# Side-chain changes at a minibinder interface with an archaeal YkgJ family protein

The surface covered by the binder combines an N-terminal segment, a helix bearing an exposed phenylalanine, a loop presenting lysine and leucine, and several basic side chains. It belongs to the target, a YkgJ family cysteine cluster protein from Archaeoglobaceae.

Target sequence: MIPRENLIPWREIEKWMCVHCGYCCKEYDVPLSFEEEERLRIFGDVFVKGKLGVYLKKNETCVFRKNGRCAIYEIRPKACEKYPFFFREEGEREAEFEFQGKRFFVYVDKNCGGIGKGEEVERVIEKILRRILLVV

Starting 67-residue minibinder: NNEKKLSPEEREKLLKEMEEILKEVREEAKKEGVDIDFIFDKKNKFLELEGSKKAIKFLEKIRKRYQ

The two are predicted to dock like this:
Amino acid sequence: MIPRENLIPWREIEKWMCVHCGYCCKEYDVPLSFEEEERLRIFGDVFVKGKLGVYLKKNETCVFRKNGRCAIYEIRPKACEKYPFFFREEGEREAEFEFQGKRFFVYVDKNCGGIGKGEEVERVIEKILRRILLVV
Amino acid sequence: NNEKKLSPEEREKLLKEMEEILKEVREEAKKEGVDIDFIFDKKNKFLELEGSKKAIKFLEKIRKRYQ
């Protein structure tokens, strides 16, 4: 679950990059697709399974969080790749983001340690939309 | 089951079962006054959960029930 109290409109931040802060590894319940579960099962008992989905296993933090970083960073689940950004079909005007004629409402987890660093947030959001949420 | 590759038909059946369970869970949350949304990502085929921090205990109950 992502607490709604953490989410702010994307327009409230200017920049973002991953700095390996580990906040999402601890606090975000990472959902998996069927394909992601199949891909990751070679790592053994790394799941919490139920009728409402499959999630990464946590013991205080993500099972893959090792030595201050994600051991599977290059093959992260899509939910981790788009974190701290959350995309909705409805939302506040300040969260509105238009890309290729489609409208999204984009929110950011304000507790992510990468806020204020790296690339301009608009470019980051566009990259996520091209790669994970919208094929151009 | 999660230990083997699921056919497209098996995946669709699990998704439909999940949708039916979500109808019941949403009604229960409404009756208890719990602020939580269940957001299915149709493109990536996973379930996201968004809600107030007060919804954590409710979610723990639901996850145990449907394990």

All structures and outcomes here come from computation, not from measurement. Each trial mutates the working design, the best binder so far, which stays unchanged unless stated.

## The first strand and the loops

Trial 1, I39F+I62G, is predicted to weaken binding greatly. In the starting binder, Ile39 on strand 1 rests against target Arg88, and Ile62 on helix 2 grazes target Leu52. The variant cannot be placed reliably. A bulky ring may crowd the strand, or glycine may destabilize the helix.

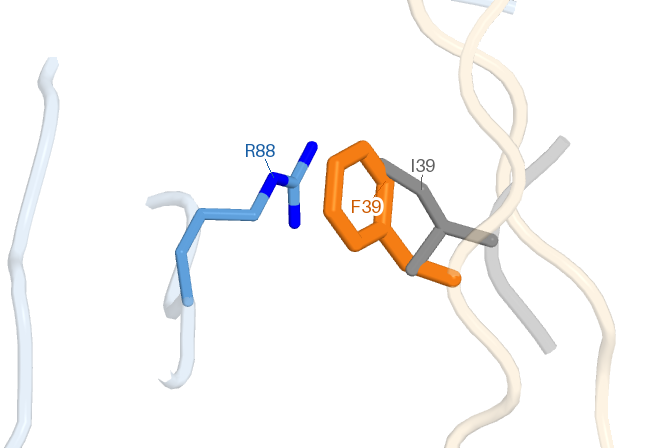
I39F beside target Arg88, with the old side chain gray, the new one orange and the target's residues blue. Throughout, dashed lines are the polar contacts of just the one model drawn; the text counts only contacts that most of the models share.

Trial 2, N44H+K45S, leaves predicted binding about the same. Binder loop residue 44 meets the target only lightly in either form. Ser45 on strand 2 settles against target Phe34 while binder Leu15 loses that contact, possibly an even exchange.

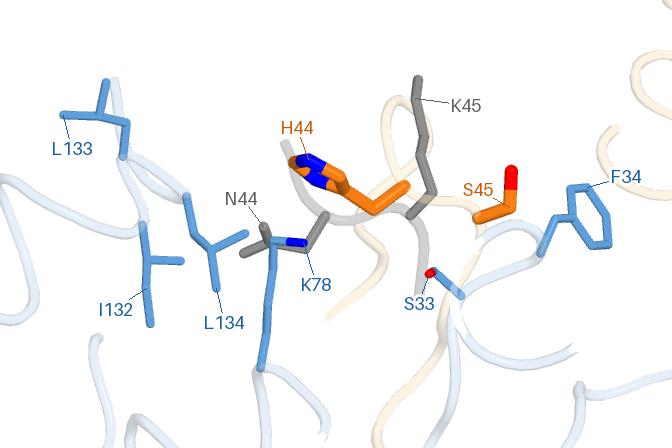
N44H+K45S with target residues including Ser33, Phe34 and Lys78.

In trial 3, N2K makes no appreciable difference to the prediction. Neither side chain has a lasting target contact from the binder's N-terminal loop.

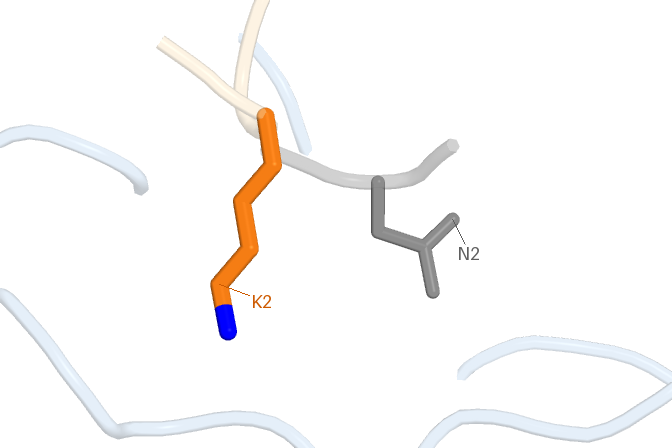
N2K, with the old binder overlaid on the new pose and no target residue near enough to draw.

## The second strand and the helix contacts

Trial 4, D37W+L49R, gives a far poorer predicted binder. Binder Asp37 originally forms a salt bridge with target Arg4, while Leu49 on strand 2 lies against target Met1 and shares a backbone hydrogen bond with target Ile2. No dependable complex emerges. Removing the acid and placing a charge in a nonpolar site are both plausible causes.

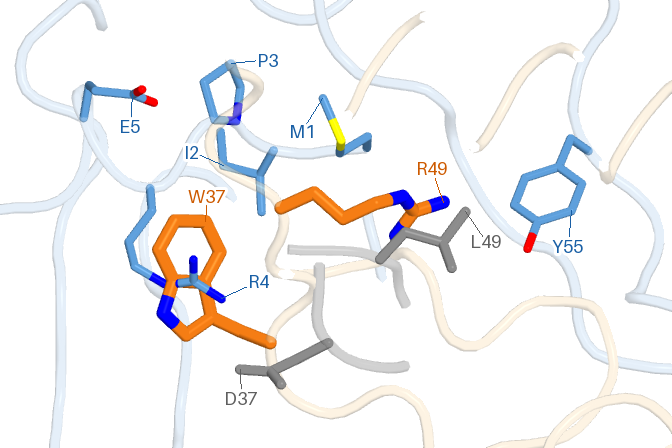
D37W+L49R overlaid on the earlier pose, near target Met1, Ile2 and Arg4.

Y66R, in trial 5, is predicted to weaken binding sharply. At the end of binder helix 2, Tyr66 lies against target Lys51 and Leu52, with a backbone hydrogen bond to Lys51. The variant's placement is uncertain, but arginine probably replaces the ring poorly and brings positive charge toward the lysine.

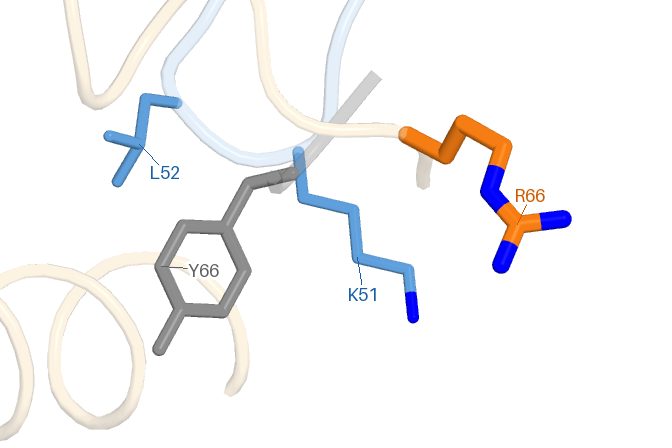
Y66R overlaid on the earlier pose, beside target Lys51 and Leu52.

Trial 6, D35E+E50K, yields a poorer predicted binder. Binder loop residue 35 keeps its salt bridge to target Arg4. On strand 2, Glu50 pairs with both target Arg4 and Arg88, whereas Lys50 loses these bridges and puts a like charge beside Arg88. The charge reversal is the likelier cause, though it is not tested alone.

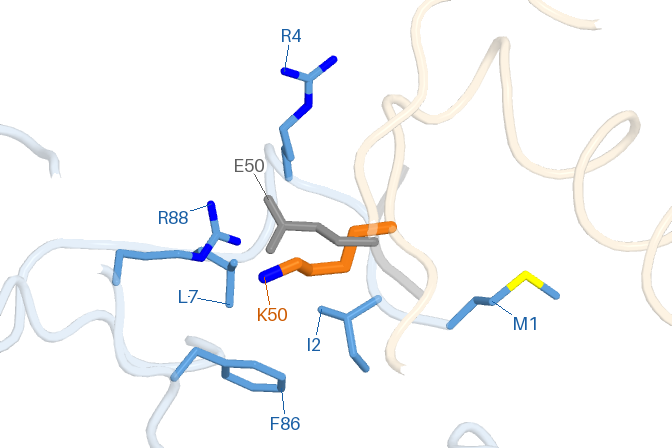
E50K among target residues including Ile2, Arg4, Leu7 and Arg88.

With L22I in trial 7, predicted binding is essentially unchanged. The branched isoleucine on helix 1 makes less contact with target Leu52, and binder Tyr66 also loses its contact there. Other nonpolar binder residues around Leu52 may suffice.

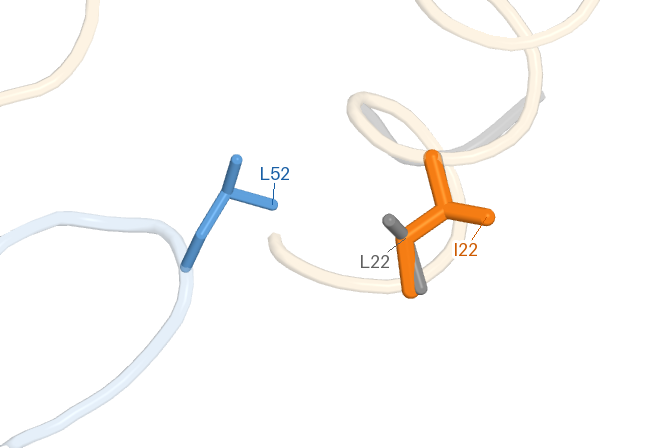
L22I next to target Leu52.

Trial 8, E48T, is predicted to weaken binding. Glu48 on binder strand 2 hydrogen-bonds to target Tyr28, forms salt bridges with target Lys82 and Arg88, and touches target Phe86. Threonine holds none of these contacts, presumably because it lacks both reach and charge.

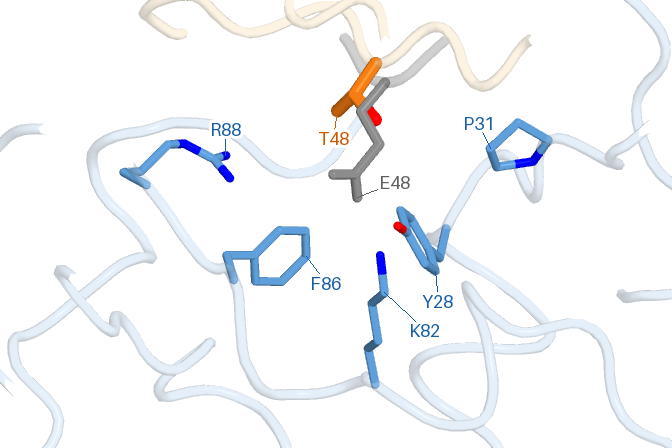
E48T with target Tyr28, Pro31, Lys82, Phe86 and Arg88.

## The flanks of the interface

In trial 9, I36E produces a poorer predicted binder. Ile36 on strand 1 only brushes target Met1 and Arg4, and glutamate gains no salt bridge there. Binder Asp35 loses its bridge to Arg4, and binder Lys53 its hydrogen bond to target Glu5. Despite gains elsewhere, another acid between two aspartates may unsettle this region.

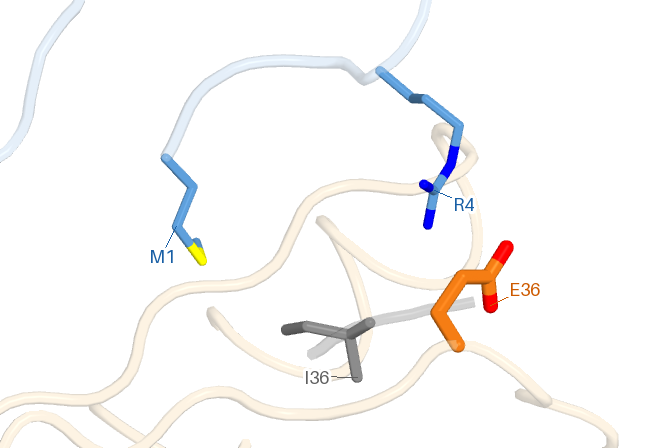
I36E near target Met1 and Arg4.

Trial 10, L14N, is neutral for predicted binding. Asparagine on helix 1 gives up the leucine's contact with target Phe34, while binder Arg63 gains one with target Tyr55. The leucine appears dispensable.

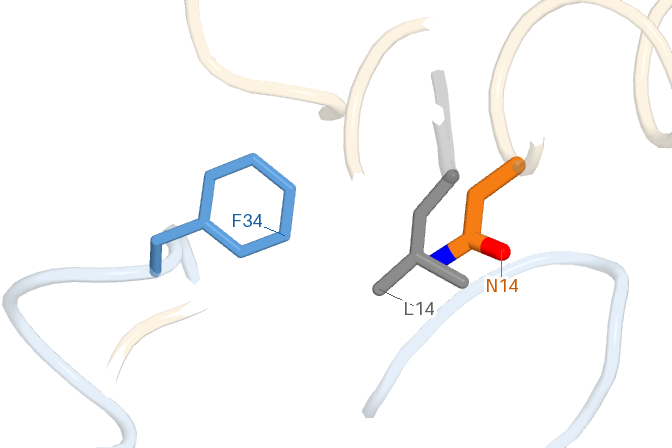
L14N beside target Phe34.

Trial 11, I36A+I39L, is predicted to strengthen binding, and both strand 1 mutations enter the working design. Ala36 has no persistent target contact, and Leu39 rests against target Arg88 as isoleucine did. Binder Phe46 gains contact with target Leu32, while binder Glu17 loses its salt bridge to target Lys51. The strands may sit more comfortably, but the contacts do not clearly explain the gain or assign it to either mutation.

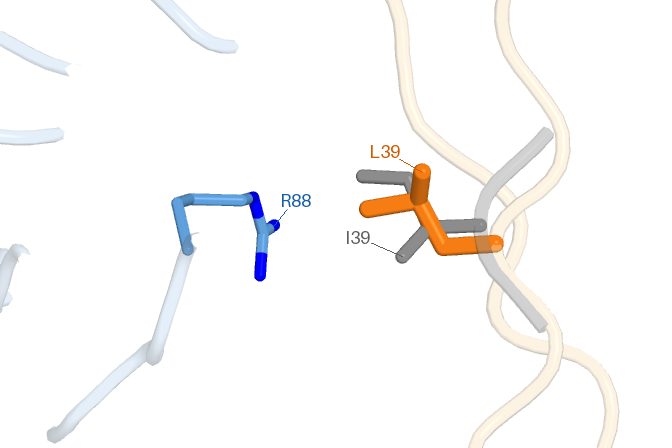
I39L beside target Arg88.

L39I+E60R, in trial 12, makes a poorer predicted binder. The restored Ile39 still meets target Arg88, and position 60 on helix 2 has no stable target contact before or after. Binder Asp37 loses its bridge to target Arg4, and binder Phe46 parts from target Leu32. Either mutation could be responsible.

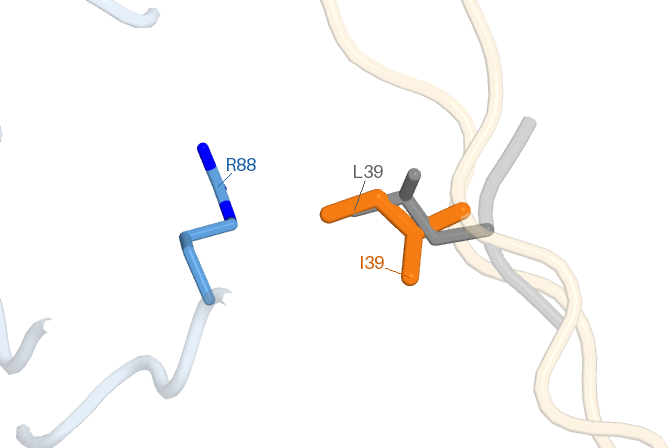
L39I beside target Arg88.

Trial 13, K57E+E60R, is predicted to weaken binding. On helix 2, position 57 stays clear of the target. Arg60 gains a hydrogen bond to the backbone of target Glu27 and a salt bridge to target Asp29, but approaches target Lys58. That repulsion, with lost contacts from binder Phe46 and Leu47 to target Leu32 and Leu52 respectively, may outweigh the new bonds.

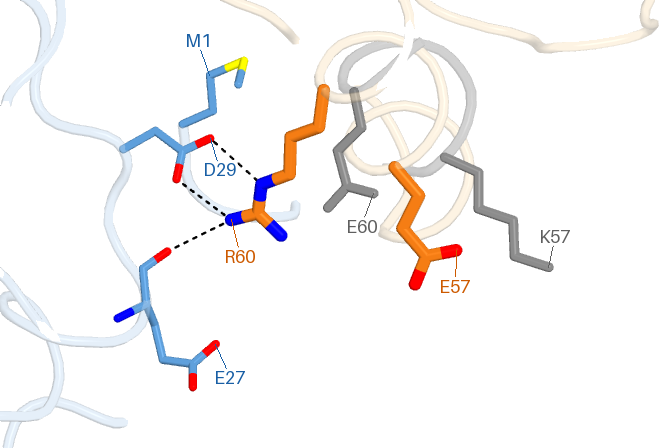
K57E+E60R with target Met1, Glu27 and Asp29.

## Around the second strand and the C-terminal helix

In trial 14, K45G+E60R leaves predicted binding roughly level. With glycine at the start of strand 2, binder Asn44 trades contact with target Lys78 for a backbone hydrogen bond to target Phe34, and Arg60 merely skims target Met1. Binder Glu17 regains its bridge to target Lys51, but binder Asp37 loses its bridge to target Arg4. These changes may cancel.

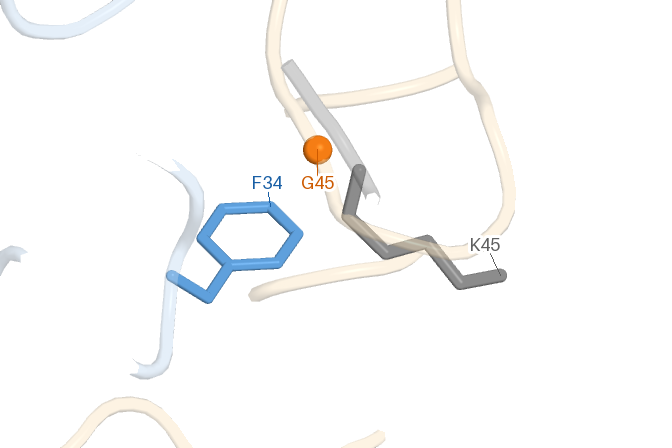
K45G near target Phe34, with the old binder overlaid on the new pose.

Trial 15, Y66L, gives a much poorer predicted binder. Without the binder's tyrosine against target Lys51 and Leu52, no reliable arrangement is found. Since nonpolar leucine and charged arginine both fare badly, the broad aromatic side chain itself seems to matter.

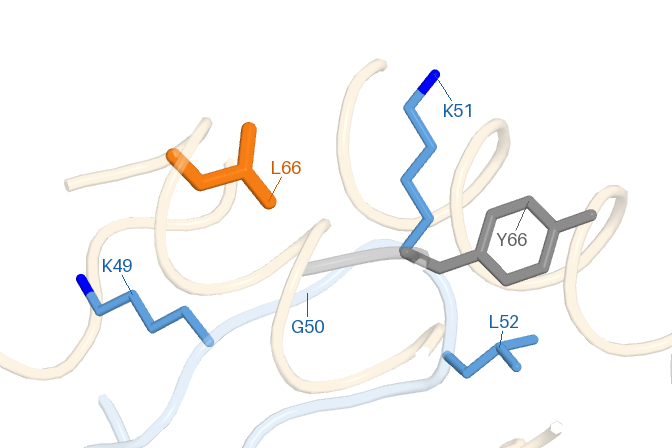
Y66L overlaid on the earlier pose, with target Lys49, Gly50, Lys51 and Leu52.

K45G alone, in trial 16, is predicted to strengthen binding and joins the working design. Binder residue 45 has only glancing contacts in either form, but its neighbor Asn44 again exchanges target Lys78 for the backbone bond to target Phe34. Glycine's flexibility probably permits this approach, which is absent with serine in trial 2. Comparison with trial 14 suggests that E60R offsets the benefit.

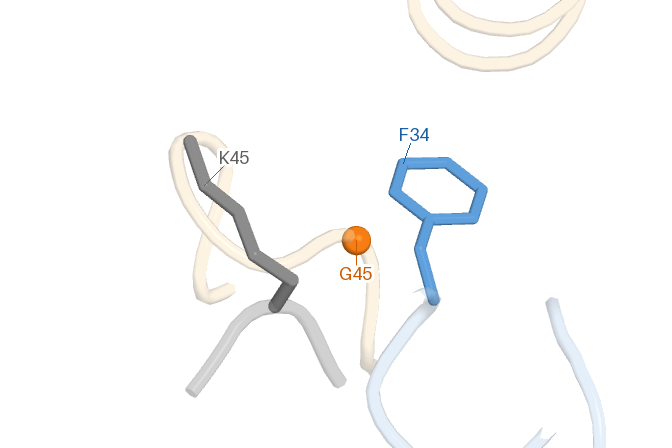
K45G beside target Phe34, with the old binder superimposed on the new pose.

Trial 17, N44Y+E48D, is predicted to weaken binding severely. Binder Tyr44 retains the loop's backbone bond to target Phe34. The shorter Asp48 loses the hydrogen bond to target Tyr28 and instead engages target Met1, Pro31 and Lys82. Contacts also lapse between binder Leu39 and target Arg88, and between binder Arg11 and target Glu38. Together with E48T, this suggests that glutamate's length matters, although N44Y may contribute.

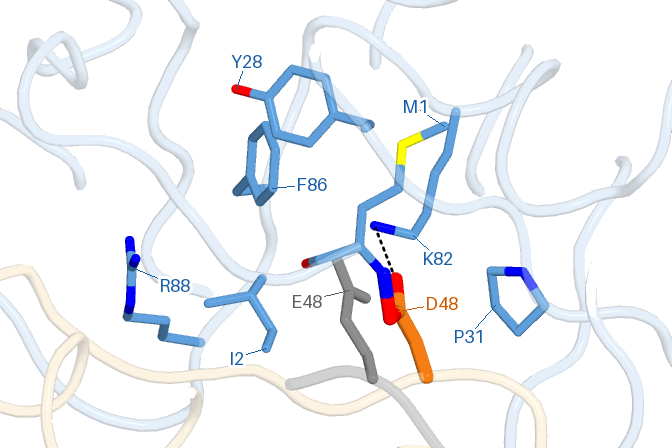
E48D among target residues including Met1, Tyr28, Pro31 and Lys82.

## The whole interface

The best design carries I36A+I39L+K45G and is a far better predicted binder than the start, with a confidently modelled interface.

Final sequence: NNEKKLSPEEREKLLKEMEEILKEVREEAKKEGVDADFLFDKKNGFLELEGSKKAIKFLEKIRKRYQ

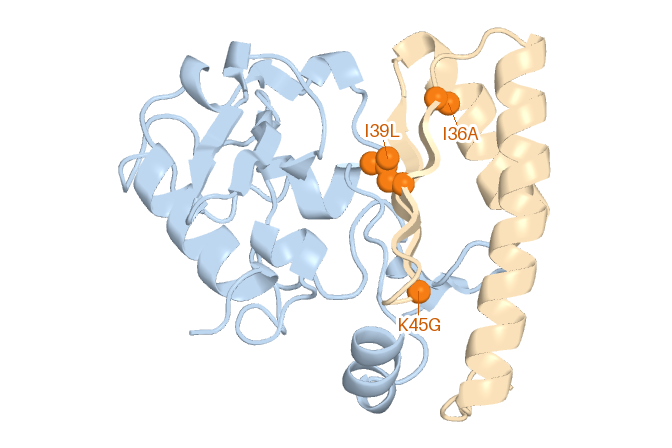
The final complex, with the target pale blue, the binder pale orange and side chains that differ from the start as orange spheres.

The predictions favor a binder whose second strand alternates nonpolar and acidic contacts: Phe46 against target Pro31 and Leu32, Glu48 reaching target Tyr28, Leu49 against target Met1, and Glu50 pairing with target Arg4 and Arg88. Binder Asp35 and Asp37 add further acids around Arg4. At the target's Lys51 and Leu52 loop, they favor aromatic Tyr66, supported by nonpolar residues from helix 1. They also favor glycine at binder position 45, where the backbone approaches target Phe34, and Ala36 with Leu39 as a pair.

Single mutations argue against arginine or leucine at binder position 66, threonine at 48 and glutamate at 36. Combined mutations argue, less directly, against shortening Glu48 or placing positive charge at 49, 50 or 60. The pairs I39F+I62G and D37W+L49R are also strongly disfavored in the predictions.